Designing a minibinder for an ArnR1-like winged helix-turn-helix protein

The target is an ArnR1-like winged helix-turn-helix domain-containing protein from Acidobacteriota, possibly just one domain of it.

Target sequence: MSEMRERVLAMFNEWGKEALDLHELFEAGGNDPRARTEVFDTVEQLVKEGLLEERGNDFYALTTKGKRLIK

Starting binder: HLSKKELEKKAEKIIKKVRKKLPKLPKTEKGEEEKVAAKKIAMFVKEAFYTGEEPYVEFLKELYDEFKEKFPDSPVADKLEELVDLVEEAFQ

Predicted complex (target, then binder):
Amino acid sequence: MSEMRERVLAMFNEWGKEALDLHELFEAGGNDPRARTEVFDTVEQLVKEGLLEERGNDFYALTTKGKRLIK
Amino acid sequence: HLSKKELEKKAEKIIKKVRKKLPKLPKTEKGEEEKVAAKKIAMFVKEAFYTGEEPYVEFLKELYDEFKEKFPDSPVADKLEELVDLVEEAFQ
Repeated sequence: MSEMRERVLAMFNEWGKEALDLHELFEAGGNDPRARTEVFDTVEQLVKEGLLEERGNDFYALTTKGKRLIK
Repeated sequence: HLSKKELEKKAEKIIKKVRKKLPKLPKTEKGEEEKVAAKKIAMFVKEAFYTGEEPYVEFLKELYDEFKEKFPDSPVADKLEELVDLVEEAFQ
């Protein structure tokens, strides 16, 4: 369970959005491409777990399961 | 001789071709790793053009080198190399 996982999920509450695009999600990693690769890996794992779903134009939305985790 | 905007448009066309091939990769754990790795390179190519930040050039070269080492016979390797070359050209 990584700290990045918690940060990515929390961004949906912090930004007040049901869906975030990839550029917005990369803000969790700051300006460092290597930290942004951790964001990418985390987002892909959350999709695999069914907590996020990928939408067109590189948007990611919380699923019902994901919403339950962040209250 | 292509402008940054023309290079970006060319990259977007290549990304679409890569994305069409990804579902056709083997449905094994290694094939899934290949799909995710190729997707990562394509997304960071888009991010490089989006941000205009030069550090992505070296980062993408590293990602491609790792991809080629792990998946030397990948049907998308040539297209991924072309994408990295386009980013490098855009920021030289």

However plausible they seem, all structures and binding effects here are computed, and none is measured.

Problem: Does K40R/E47F/F59T make this binder stickier to the target?

Solution: No, it is predicted to be far less sticky. In the binder's second helix, K40 originally forms a salt bridge with target D41, and E47 forms one with target R36 while hydrogen bonding to H23. In its third helix, F59 rests on target P33, R34 and T37. The variant has no reliable docked structure, and no single swap can be blamed.

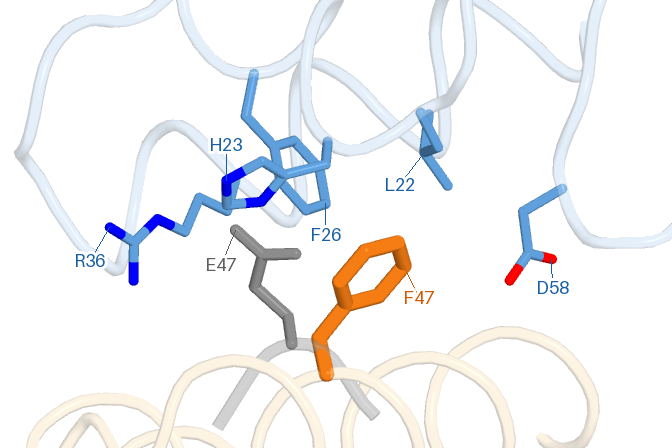
Binder swap E47F near target H23, F26 and R36, with the old side chain gray, the new one orange and target residues blue. In every panel, a dashed line is a polar contact in that particular model; the discussion ignores those that don't recur across predictions.

Problem: Would you expect V36H to help this binder engage the target?

Solution: No, predicted engagement seems unaffected. V36, in the binder's second helix, only grazes target F40 and E44. Histidine lies against both and hydrogen bonds to target D41, yet the added contact brings no clear gain. We keep the starting design.

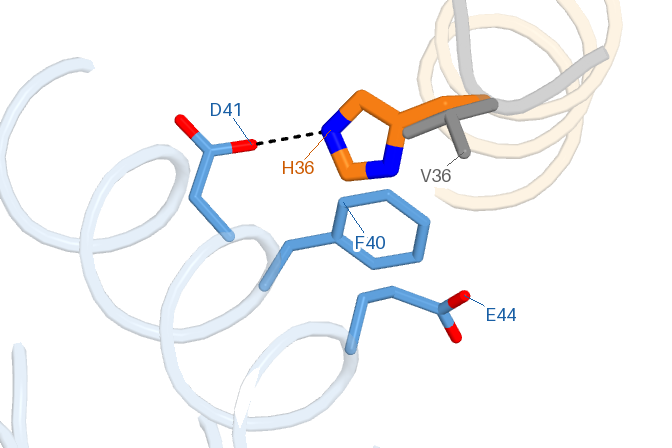
Binder swap V36H beside target F40, D41 and E44.

Problem: How would you rate E47R/Y50E/E62D as a modification to binding?

Solution: Very harmful, the prediction says, and no dependable binding arrangement emerges. Originally, binder E47 and E62 pair with target R36 and R34 respectively, while binder Y50 leans on target H23. Placing a positive charge opposite R36 may be costly, but losing the aromatic ring or shortening the acid at 62 could also matter.

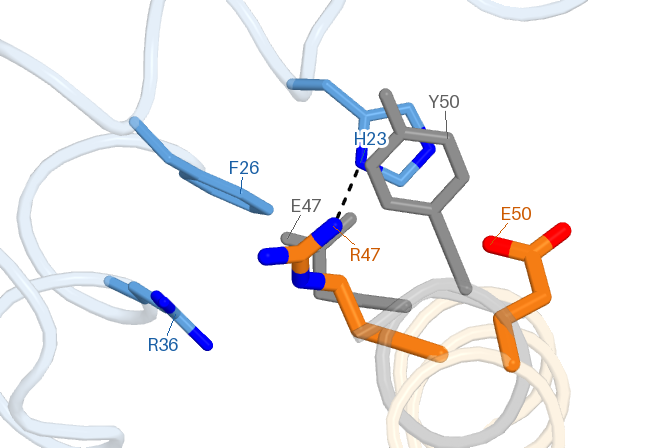
Binder swaps E47R/Y50E near target H23, F26 and R36.

Problem: Does K40L/F59I make the binder stickier?

Solution: No, less sticky in the model, with its placement uncertain. Leucine cannot reproduce binder K40's salt bridge to target D41, and isoleucine replaces the ring lying on target P33, R34 and T37. Either swap could be responsible.

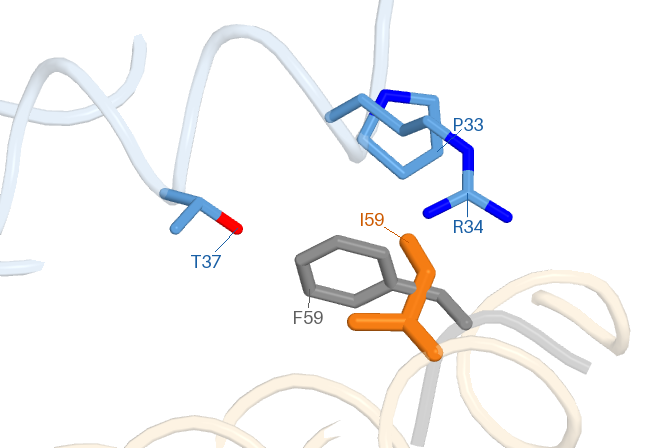
Binder swap F59I near target P33, R34 and T37.

Problem: Would you expect K40M alone to help engagement?

Solution: No, it is predicted to hinder engagement, and the docking is again unreliable. Methionine resembles the greasy stalk of lysine, which lies on target F40, but lacks the charged tip that bonds to target T37 and D41. That tip probably matters.

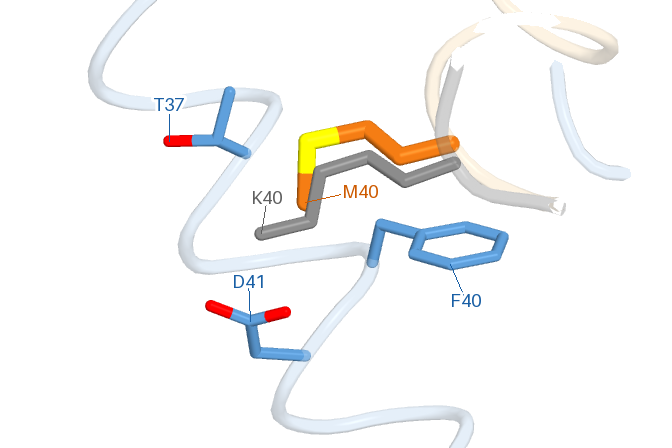
Binder swap K40M near target T37, F40 and D41.

Problem: How would you rate F59L?

Solution: Highly beneficial, by prediction. Leucine in the binder's third helix keeps contact with target P33 and T37 but lets go of R34, while binder F44 gains contact with target F40. Perhaps the bulky ring was keeping the helices from seating closely. This becomes the best design so far.

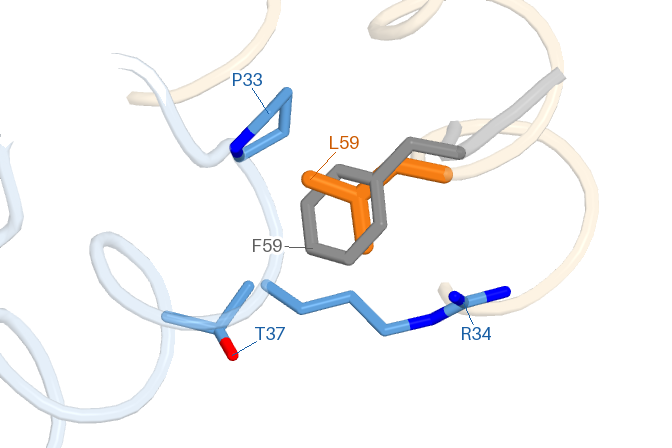
Binder swap F59L beside target P33, R34 and T37.

Problem: Does adding E47Q/E53Q make the binder stickier?

Solution: Yes, stickier in the model. Binder Q47 still meets target H23 and F26, and trades the salt bridge with R36 for a hydrogen bond. Q53, in a binder loop, brushes target N31 as before and now P33 too. Binder Y56 loses its hydrogen bond to target R36. These contacts do not readily explain the gain, but both swaps carry forward.

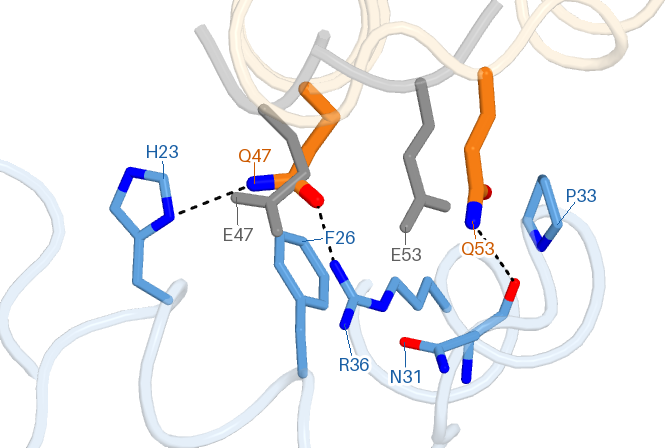
Binder swaps E47Q/E53Q with target H23, F26, N31, P33 and R36.

Problem: Would you expect M43A/F44M/Q47E to help engagement?

Solution: Yes, the prediction says it should help. All three sit in the binder's second helix. A43 gives up target L22, F26 and D58, retaining only F40. M44 covers target F26, R36 and T37 as phenylalanine did, but leaves F40. E47 restores the salt bridge to target R36. Slimmer side chains may fit better, though the credit cannot be divided. This is now the best design so far.

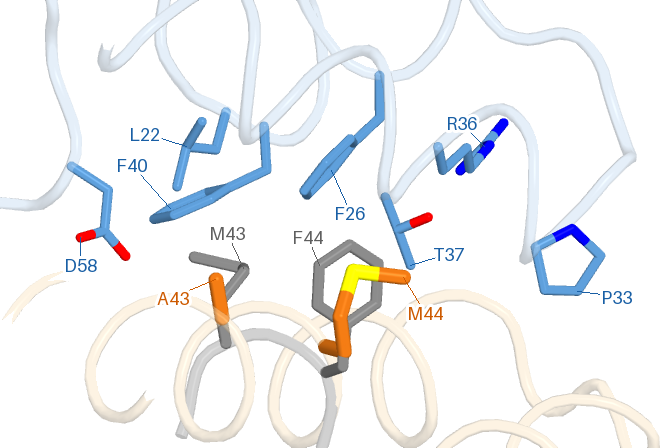
Binder swaps M43A/F44M among target L22, F26, R36, T37 and F40.

Problem: How would you rate M44Q?

Solution: The predicted effect is very harmful. Glutamine hydrogen bonds to target T37 and the backbone of P33, but abandons methionine's packing against F26, R36 and T37. Binder L59 also loses target T37. The patch apparently needs nonpolar cover more than new hydrogen bonds, so M44 stays.

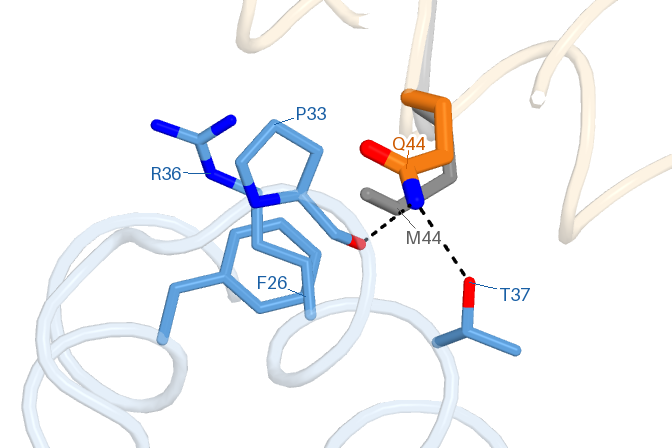
Binder swap M44Q near target F26, P33, R36 and T37.

Problem: Does V36L/K40Q/E47S make the binder stickier?

Solution: No, it is modelled as far less sticky, with no trustworthy docking. Binder K40 and E47 lose the charges that paired with target D41 and R36, and leucine enlarges a residue resting on target E44. Glutamine at 47 was acceptable earlier, so that charge alone seems an incomplete explanation.

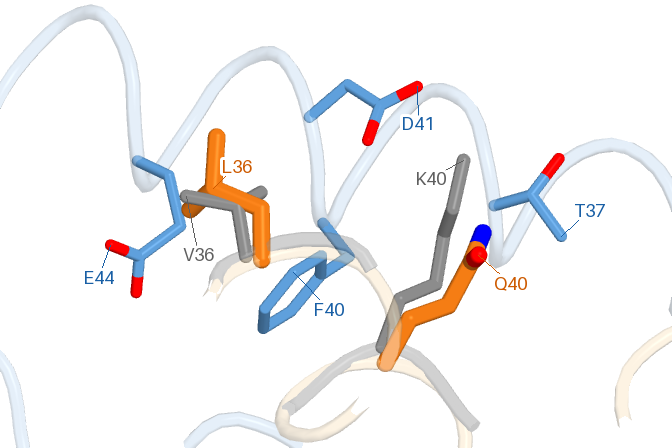
Binder swaps V36L/K40Q near target T37, F40, D41 and E44.

Problem: Would you expect Y56Q/L59I to help engagement?

Solution: No, it should hinder engagement, according to the model. In the binder's third helix, Q56 keeps target P33 and adds R34, but I59 only skims T37, where leucine had been lying across all three. Binder M44 loses target F26, and binder E62 its salt bridge to target R34. New contacts from binder E47 and Q53 apparently do not compensate.

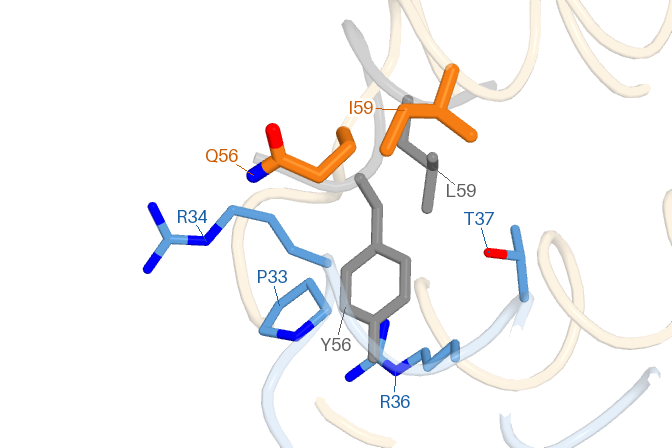
Binder swaps Y56Q/L59I beside target P33, R34, R36 and T37.

Problem: How would you rate L59A?

Solution: Neutral, most likely, as computed. Alanine hardly reaches target P33 and R34, but its neighbors seem to fill in: binder M44 meets target P33, binder L63 meets T37, and binder Y56 hydrogen bonds to R36. This suggests that the earlier gain at 59 came largely from removing the ring. We retain L59.

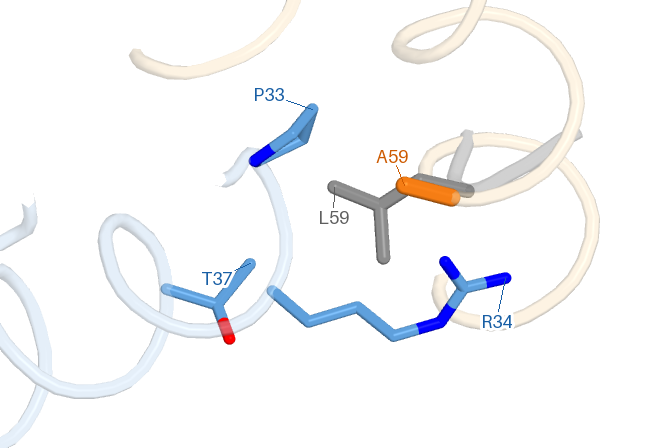
Binder swap L59A beside target P33, R34 and T37.

Problem: Does P55D/Y56V/L63K make the binder stickier?

Solution: No, predicted stickiness falls sharply. These third-helix positions contact the target much as before, with 55 grazing P33, 56 resting on it and 63 grazing T37. Elsewhere, binder M44 loses target F26 and R36, and binder L59 loses T37, although binder E47 and Q53 gain contacts. The harm may be indirect, through a shift of the nonpolar center.

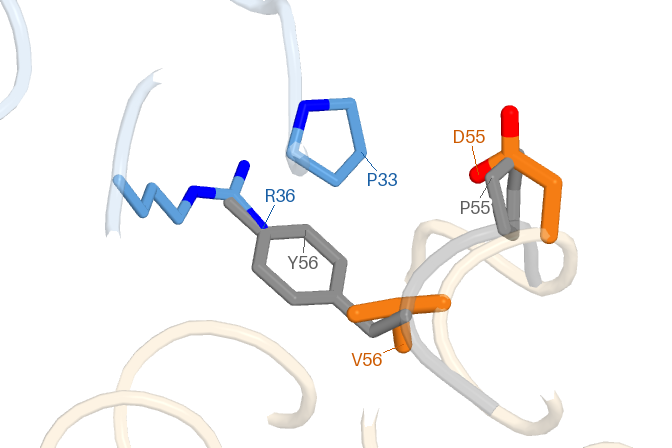
Binder swaps P55D/Y56V near target P33 and R36.

Problem: Would you expect A43M/Y50H to help engagement?

Solution: No, it is predicted to hinder engagement. Binder M43 regains target L22 alongside F40, binder H50 touches target H23 as tyrosine did, and binder K39 gains a hydrogen bond to target Y60. The contacts do not explain the decline, and either swap could cause it.

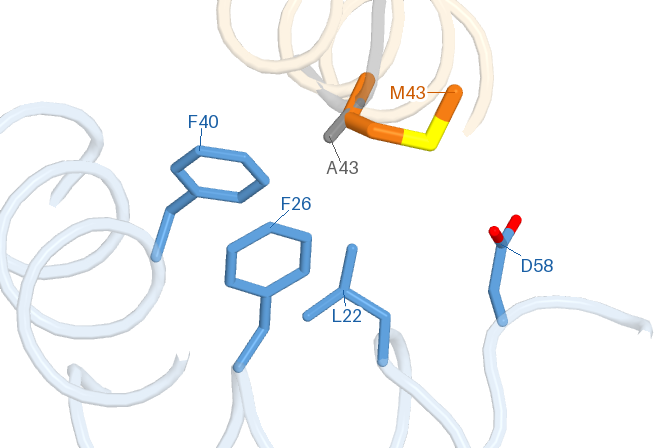
Binder swap A43M near target L22, F26, F40 and D58.

Problem: How would you rate Y50R/Q53A/E58W?

Solution: Harmful, most likely, going by the model. Binder R50 still lies on target H23, A53 loses the loop's faint touch on target N31, and W58 in the third helix only brushes target R34, where glutamate made no lasting contact. Tyrosine may suit H23 better, but this trial cannot isolate that.

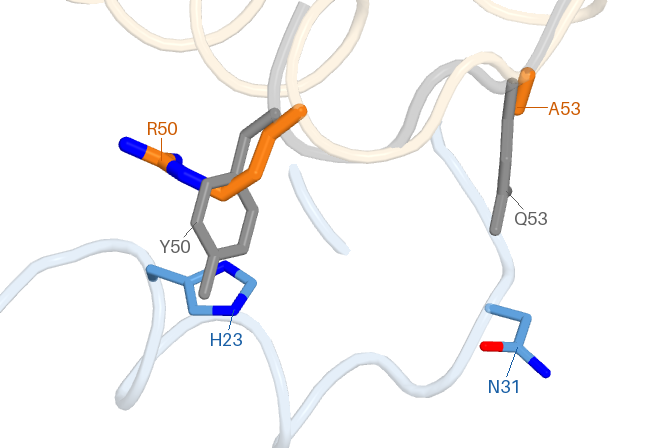
Binder swaps Y50R/Q53A near target H23 and N31.

Problem: Does M44V make the binder stickier?

Solution: No, less sticky by prediction. Binder M44 spans target F26, R36 and T37, whereas valine scarcely reaches T37. Being nonpolar is apparently not enough here: the side chain also needs length.

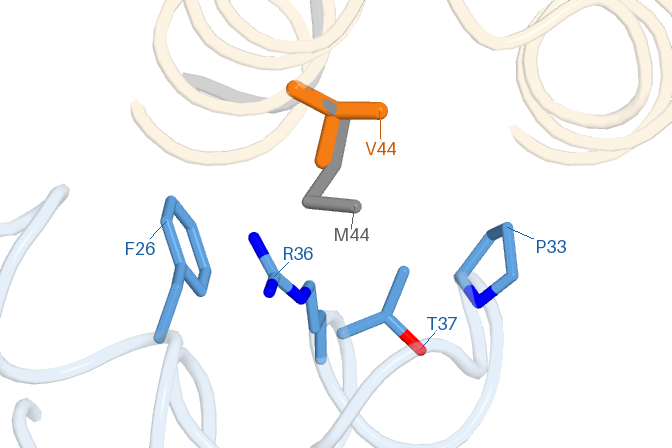
Binder swap M44V near target F26, P33, R36 and T37.

The best design overall carries M43A/F44M/E53Q/F59L. It is predicted to bind far better than the start, and its interface is modelled with confidence.

Final binder: HLSKKELEKKAEKIIKKVRKKLPKLPKTEKGEEEKVAAKKIAAMVKEAFYTGQEPYVELLKELYDEFKEKFPDSPVADKLEELVDLVEEAFQ

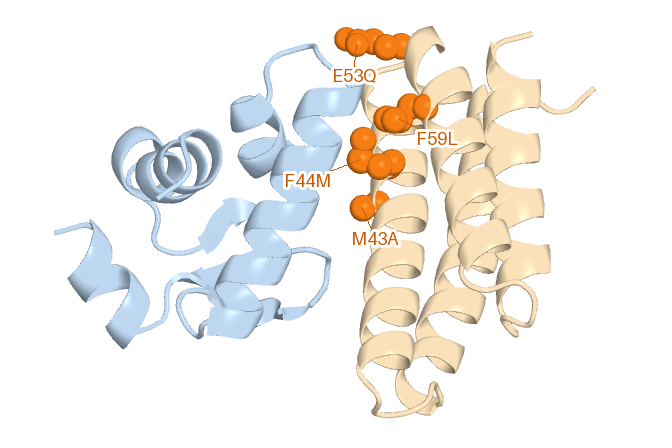
The final complex, with the target pale blue, the binder pale orange and side chains that differ from the start as orange spheres.

What does this target want? The predictions favor a long nonpolar side chain at binder 44, such as methionine, across target F26, R36 and T37. At binder 59, leucine or alanine suits target P33 and its neighbors better than phenylalanine. Alanine at binder 43, beside target F40, is favored only in combination.

Around that center, the predictions favor lysine at binder 40, facing target D41, and glutamate or glutamine at 47, facing target H23 and R36. The best design also keeps binder Y50 on target H23 and Y56 on P33. Its outer salt bridges join binder R19 and K46 to target D58, K39 to target E44 and E54, and E62 to target R34, though none is tested alone. The clearest things to avoid are a polar or short residue at binder 44, an uncharged one at 40 and a bulky ring at 59.